The surface this binder covers includes two loops, one bearing a valine and the other a pair of arginines, a phenylalanine on a strand, and helices that present several histidines and a hydrophobic patch. It belongs to the damage-inducible protein DinB from Shouchella, and the binder is a helical miniprotein of 82 residues.

Target sequence: MNAQAHRLYDYHVWANNKVFAHLNAQEEGLLTRQVTSVFSSIAEVLTHIYTADITWLNVMQGKNFNEIVEIKTEKSKQVAGAPLAVYQEAYQEIAQNFRQFFAANDLSRPIEIEHRRFGKLVCPLEDLVFHVANHGTYHRGNITAMLRQLGLTGVPTDYVFFKYL

Starting binder: GVDDLIFDLVRRGDYPYLRDLAHALADEEETPESVRRLFARAFELTAENPLAYDAVRQAQDDALFGDPERARRSALEYLRER

Co-folded model of the target and the binder:
Amino acid sequence: MNAQAHRLYDYHVWANNKVFAHLNAQEEGLLTRQVTSVFSSIAEVLTHIYTADITWLNVMQGKNFNEIVEIKTEKSKQVAGAPLAVYQEAYQEIAQNFRQFFAANDLSRPIEIEHRRFGKLVCPLEDLVFHVANHGTYHRGNITAMLRQLGLTGVPTDYVFFKYL
Amino acid sequence: GVDDLIFDLVRRGDYPYLRDLAHALADEEETPESVRRLFARAFELTAENPLAYDAVRQAQDDALFGDPERARRSALEYLRER
Repeated sequence: MNAQAHRLYDYHVWANNKVFAHLNAQEEGLLTRQVTSVFSSIAEVLTHIYTADITWLNVMQGKNFNEIVEIKTEKSKQVAGAPLAVYQEAYQEIAQNFRQFFAANDLSRPIEIEHRRFGKLVCPLEDLVFHVANHGTYHRGNITAMLRQLGLTGVPTDYVFFKYL
Repeated sequence: GVDDLIFDLVRRGDYPYLRDLAHALADEEETPESVRRLFARAFELTAENPLAYDAVRQAQDDALFGDPERARRSALEYLRER
């Protein structure tokens, strides 16, 4: 099995949990407070990370474009604008589903993605796990910038600090 | 034209609408090459505004598996409000 891919995914979960712990210590109403950004609020970023994780798991499972859009739309409705606890539960559920997928699959196996707008991509499944962690890292940076815009401290989630655990 | 809509959204600071407009425009493209040209132009037009540039980057990500009907509704809402 691919220990590196498992470790990167464990980092992704750890980093998300650091964000949740920080947000849980803040005042009510923070998640939906308006900011000047690509996303209007921290809640929108949390929804985006969640539905992107769902998307890429379903891509790894071989689902087609229409199936994936339907699933992510339904999951987005379930969490959009909800209290932090609802997001935490949703993130725990997707992490459990990822770990079930890892237990059942060889992540070194290639997958082919054919996208009508971006063309063909062939890569091992583990590269998509890297993408999930990397994508999450990008948007956790967005959350930190939003927190600073609102006058609050950011959330340190550098990979090296995961390594010191 | 498309360039004018992008310039207007950048000037107004309406970054979520810019994200959704760029996504909707990408969904109307029929080939990977035309999608690449669209985003290359959008990145060029937004290069001097970090938030606008990031909105285009996010639209590129959204174009992978985002909901194009939602993006179109958002873009139409913007056009009605002009």

All structures and binding changes here are computed rather than measured, reflecting how a prediction model rates each variant's interface. Each variant makes one mutation in the template, the best binder so far.

## Variant 1: A55S

Q: Binder Ala55, in helix 4, only grazes target Val38. What happens when A55S adds a hydroxyl?

A: Predicted affinity decreases sharply, and the binder can no longer be placed on the target with confidence. A polar group may be costly beside valine's methyl groups, which offer it no hydrogen bond.

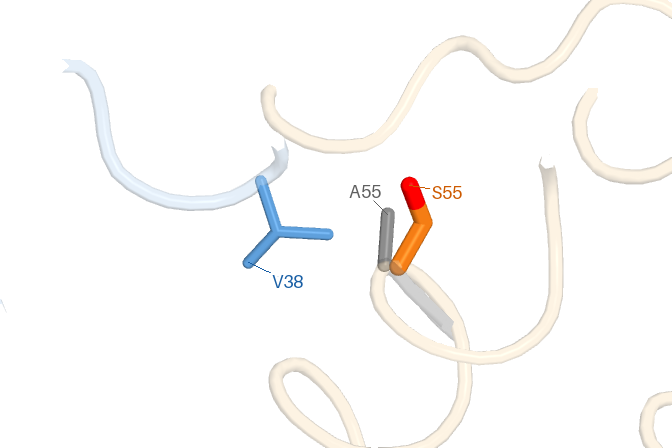
A55S beside target Val38, with the old side chain in gray, the new one in orange and the target residue in blue. Only one of the repeated predictions is pictured each time, with dashes for its possible hydrogen bonds; the text counts only contacts that most of the models share.

## Variant 2: A63F

Q: Binder Ala63, further along helix 4, rests against target Phe118. How does A63F, which offers that ring an aromatic partner, fare?

A: It scores far below the template, with no reliable bound arrangement. Aromatic rings can pack well together, but alanine probably fills the available space already.

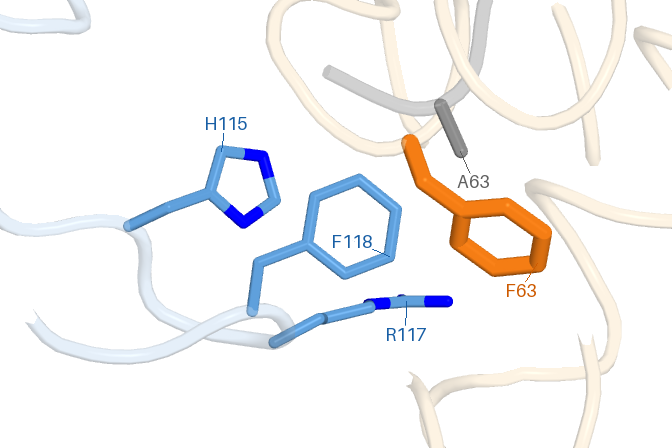
A63F with target His115, Arg117 and Phe118.

## Variant 3: A55I

Q: A55I replaces the binder alanine that brushes target Val38 with a larger hydrophobic residue. What is the effect?

A: Computed binding goes down steeply, and the binder's position becomes uncertain. Since polar serine and nonpolar isoleucine both lose, the site may be tight. Both also favor a helix less than alanine does.

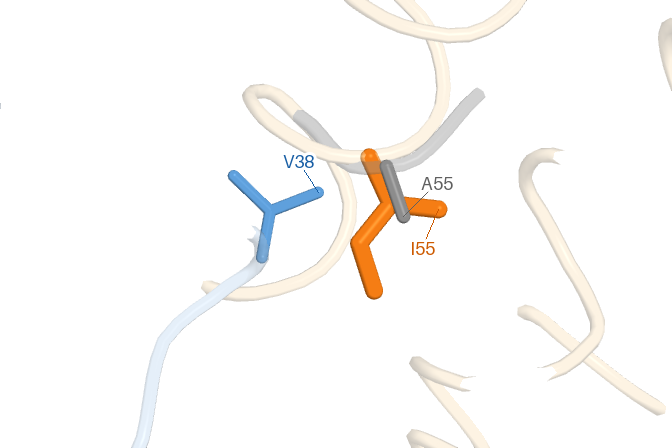
A55I next to target Val38.

## Variant 4: D54Q

Q: Binder Asp54, in helix 4, lies against target Val38 and hydrogen-bonds to target Tyr138. What does the longer, neutral side chain of D54Q do?

A: The variant outperforms the template in silico and takes its place. Gln54 only skims those two residues, and binder Arg57 also loses its hydrogen bond to target Tyr138, while binder Asp27 gains a backbone hydrogen bond with target Arg116. The thinner local contacts do not explain the gain. Possibly a neutral amide is cheaper to shield from water than a carboxylate.

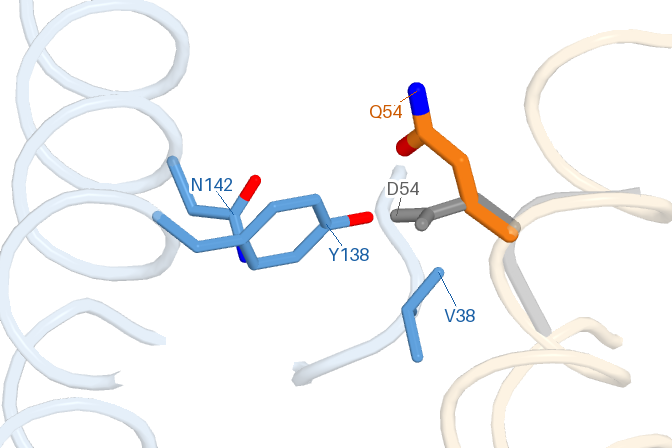
D54Q among target Val38, Tyr138 and Asn142.

## Variant 5: Y15F

Q: Binder Tyr15, in helix 2, lies against the target loop at Thr36 and Ser37. What follows when Y15F removes just its hydroxyl?

A: There is a large decrease in predicted affinity, and no trustworthy complex emerges. The hydroxyl may suit this polar loop, although the template shows no hydrogen bond between them.

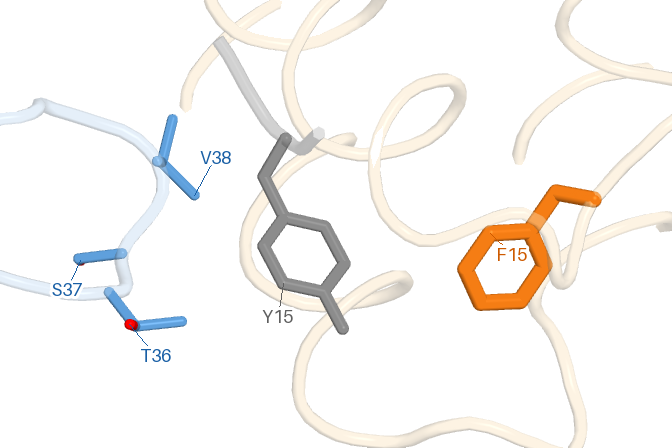
Y15F laid onto the template's pose, with target Thr36, Ser37 and Val38.

## Variant 6: Y15H

Q: Y15H puts a smaller, polar ring where binder Tyr15 meets target Thr36 and Ser37. How does it compare?

A: It underperforms in silico by a wide margin, leaving the binding mode unresolved. Taken with Y15F, this suggests that the site needs both tyrosine's reach and its polar tip.

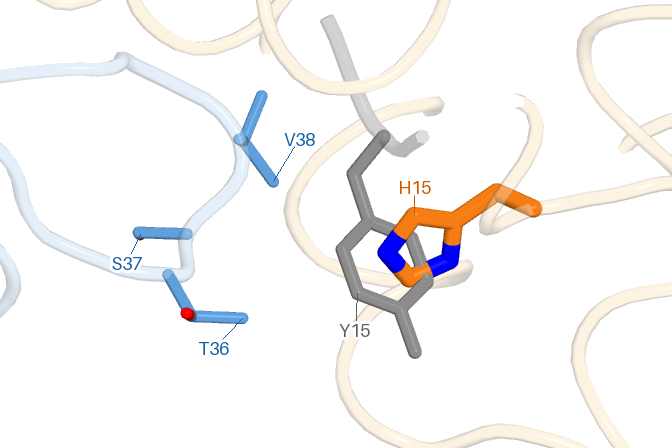
Y15H superimposed on the template's pose, near target Thr36, Ser37 and Val38.

## Variant 7: A63Y

Q: Binder Ala63 still sits against target Phe118. What comes of A63Y, which brings a ring with a hydroxyl?

A: Computed binding goes far down, and the model finds no convincing placement. Tyrosine and phenylalanine fare alike here, which points to their shared bulk as the likely problem.

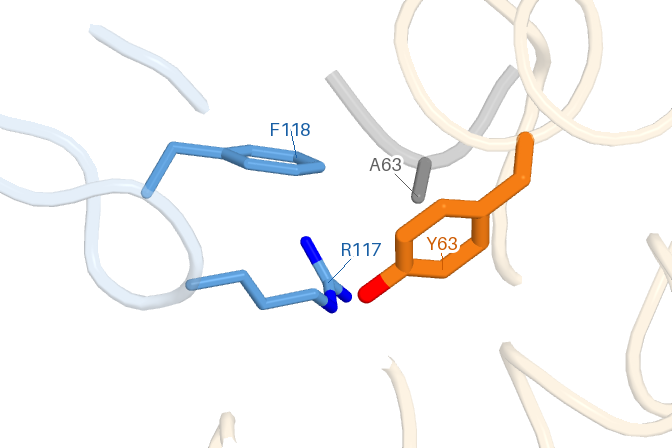
A63Y overlaid on the template's pose, with target Arg117 and Phe118.

## Variant 8: D61E

Q: Binder Asp61, in helix 4, hydrogen-bonds to target His48 and His135. D61E keeps the charge and adds a methylene. Does that matter?

A: Predicted affinity increases, and D61E joins D54Q in the template. Glu61 keeps both hydrogen bonds and also packs against target His135, while binder Asp27 loses its backbone bond with target Arg116. The longer side chain probably reaches the histidines more comfortably.

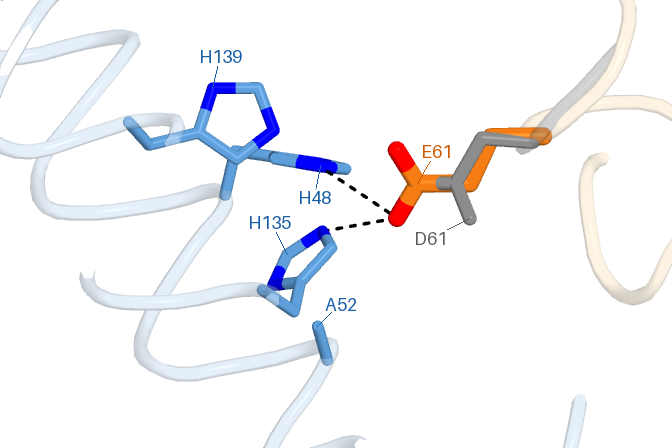
D61E with target His48, Ala52, His135 and His139.

## Variant 9: Q60M

Q: Binder Gln60, in helix 4, leans on target Phe118. How does Q60M, similar in length but nonpolar, perform?

A: The variant scores far below the template. Met60 still meets target Phe118, and binder Ala63 gains a backbone hydrogen bond with target His115. Methionine usually suits aromatic neighbors, and these contacts leave the loss unexplained.

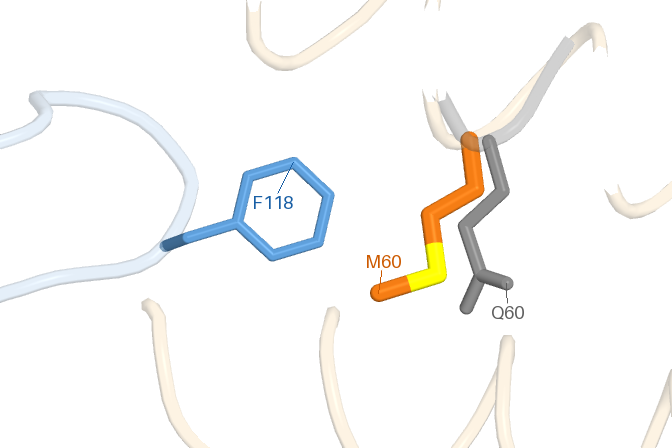
Q60M beside target Phe118.

## Variant 10: R19L

Q: Binder Arg19, in helix 2, packs against target Val38. What happens when R19L offers that valine a hydrophobic partner?

A: Computed binding goes down. Leu19 hardly reaches the valine, and the backbone hydrogen bond of binder Asp27 shifts from target Arg117 to Arg116. Arginine's long side chain seems to span a gap that leucine cannot.

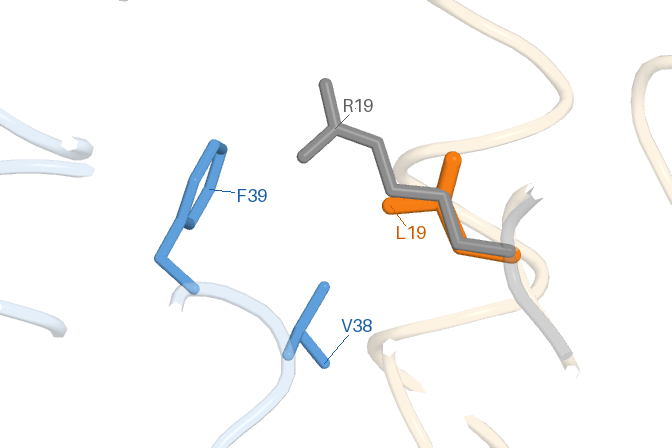
R19L with target Val38 and Phe39.

## Variant 11: D27V

Q: Binder Asp27, in helix 2, forms salt bridges with target Arg116 and Arg117, plus a backbone hydrogen bond with the latter. What is the result of D27V?

A: It scores above the template and is carried forward. Val27 makes only glancing contact with the arginines, but binder Ala63 gains a backbone hydrogen bond with target Arg117, binder Phe65 packs against target His115, and binder Asp67 meets target Val69. Releasing the salt bridges may let the end of helix 4 settle closer. Exposed ion pairs often contribute little, because water already stabilizes both charges.

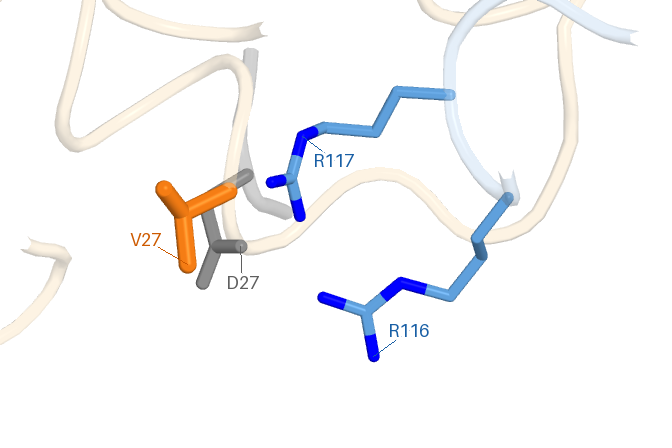
D27V near target Arg116 and Arg117.

## Variant 12: Q54D

Q: Binder Gln54 lightly touches target Val38 and Tyr138. How does Q54D, a return to the starting residue, fare alongside binder Val27 and Glu61?

A: It underperforms the template in silico. Asp54 again packs against target Val38, and both it and binder Arg57 hydrogen-bond to target Tyr138, but binder Gln60 loses its packing on target Phe118. Glutamine thus wins in two backgrounds, suggesting that these bonds do not repay the cost of a charge here.

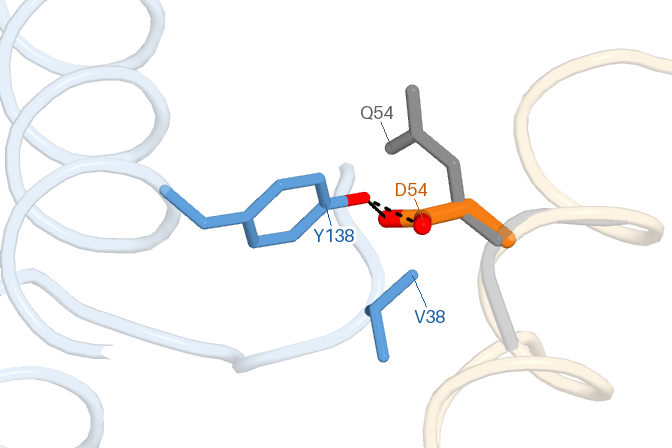
Q54D with target Val38 and Tyr138.

## Variant 13: E29L

Q: Binder Glu29 sits in a loop and has no lasting contact with the target. Does E29L change anything?

A: Predicted affinity decreases. Leu29 also stays clear of the target, yet binder Tyr15 loses its packing on target Ser37, and binder Arg19 loses the hydrogen bond it makes in this template to the backbone of target Val38. The effect is presumably indirect, perhaps through the loop's shape or the lost charge.

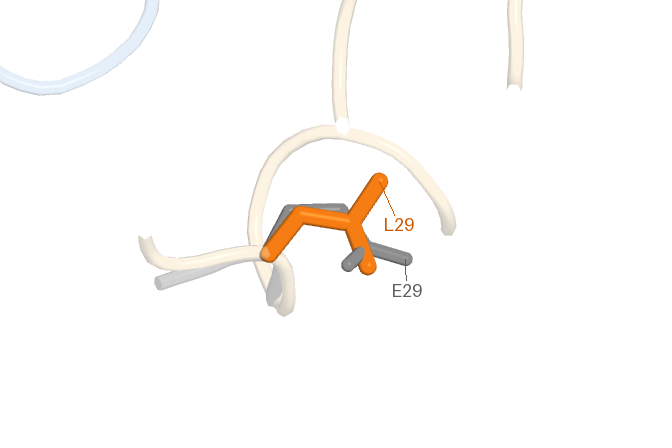
E29L, with no target residue near enough to be drawn.

## Variant 14: Q58S

Q: Binder Gln58, in helix 4, lies across target Val38 and Phe39 and hydrogen-bonds to target His48. What does Q58S, shorter but still polar, do?

A: This variant scores below the template. Ser58 has no bond to the histidine and scarcely meets the other two residues. Binder Arg19 loses its bond to the target Val38 backbone, and binder Asp67 its packing on target Val69. Serine is probably too short for either of glutamine's roles.

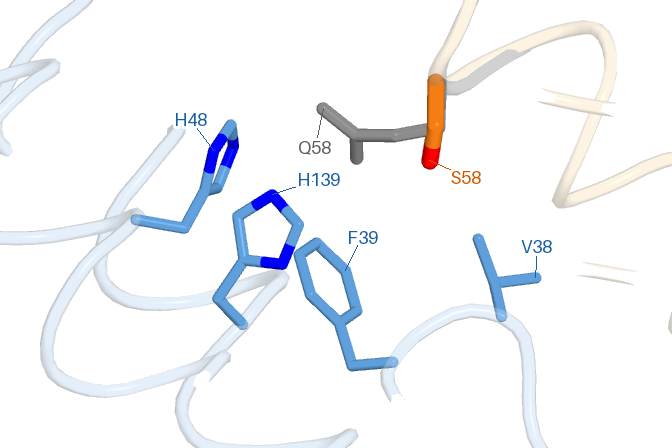
Q58S with target Val38, Phe39, His48 and His139.

## Variant 15: Q58V

Q: Q58V puts a branched, nonpolar residue where binder Gln58 meets target Val38, Phe39 and His48. Which way does the prediction move?

A: Computed binding goes down. Val58 keeps the packing but cannot bond to the histidine, and binder Arg19 again loses its bond to the target backbone. Binder Gln54 gains packing on target Val38 and hydrogen bonds to target Tyr138 and Asn142, without making up the difference. Both mutations at position 58 suggest that reaching target His48 matters.

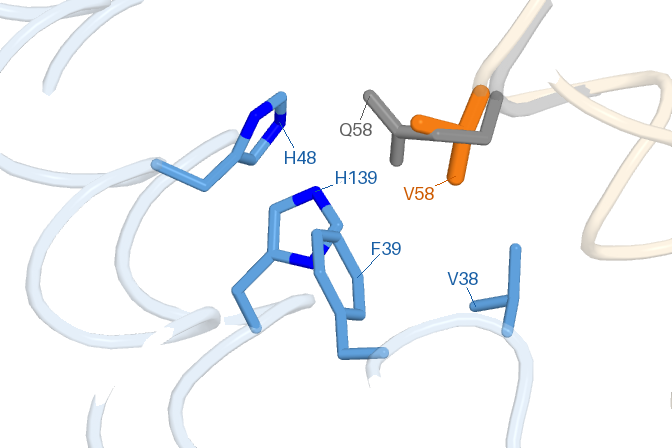
Q58V among target Val38, Phe39, His48 and His139.

## Variant 16: F65L

Q: Binder Phe65, in helix 4, nestles among target Thr55, Trp56, Val59, Ile68, His115 and the target's own Phe65. How does the smaller hydrophobic residue of F65L compare?

A: Predicted affinity decreases. Of those partners, Leu65 keeps only Trp56, and it adds a backbone hydrogen bond with target Lys72. Binder Leu64 picks up packing on target Trp56 and His115, while binder Tyr15 parts from target Ser37 and binder Arg19 loses its bond to target Val38. Leucine likely cannot fill the patch as the broad ring does.

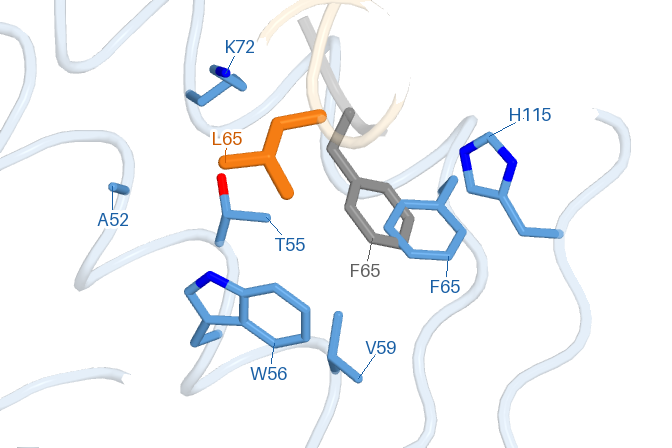
F65L with target Thr55, Trp56, Val59, Phe65, Lys72 and His115.

## The resulting design

The best design is variant 11, which carries D27V, D54Q and D61E and scores far above the starting binder, with a confidently predicted interface.

Final binder: GVDDLIFDLVRRGDYPYLRDLAHALAVEEETPESVRRLFARAFELTAENPLAYQAVRQAQEDALFGDPERARRSALEYLRER

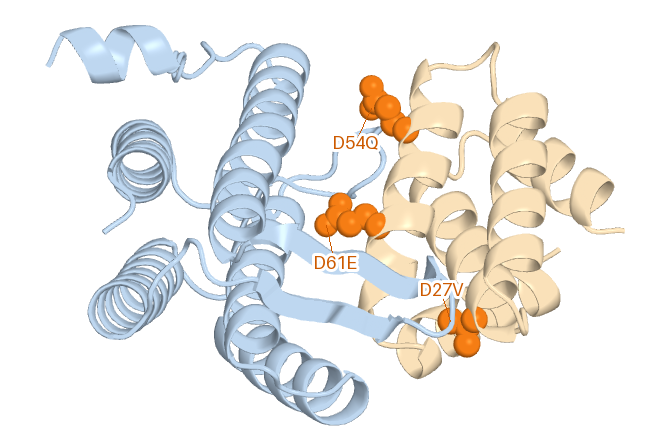
The whole final complex, with the target in pale blue, the binder in pale orange and the side chains that differ from the start as orange spheres.

The predictions favor a binder whose helix 4 carries most of the interface. There, an aromatic Phe65 fills the hydrophobic patch around target Trp56, Glu61 reaches target His48 and His135, and Gln58 combines packing on target Val38 and Phe39 with a hydrogen bond to target His48. Small alanines are preferred at binder positions 55 and 63, facing target Val38 and Phe118. From helix 2, the long, polar-tipped Tyr15 and Arg19 cover the target loop from Thr36 to Val38. Binder Pro32, Val35 and Leu64 also pack around target Phe118, though no variant tests them.

At binder positions 27 and 54, the predictions favor neutral valine and glutamine over aspartate, even at the price of salt bridges or hydrogen bonds. They disfavor enlarging the two alanines, trimming the side chains at 15, 19, 58 or 65, and swapping binder Glu29 for leucine or Gln60 for methionine.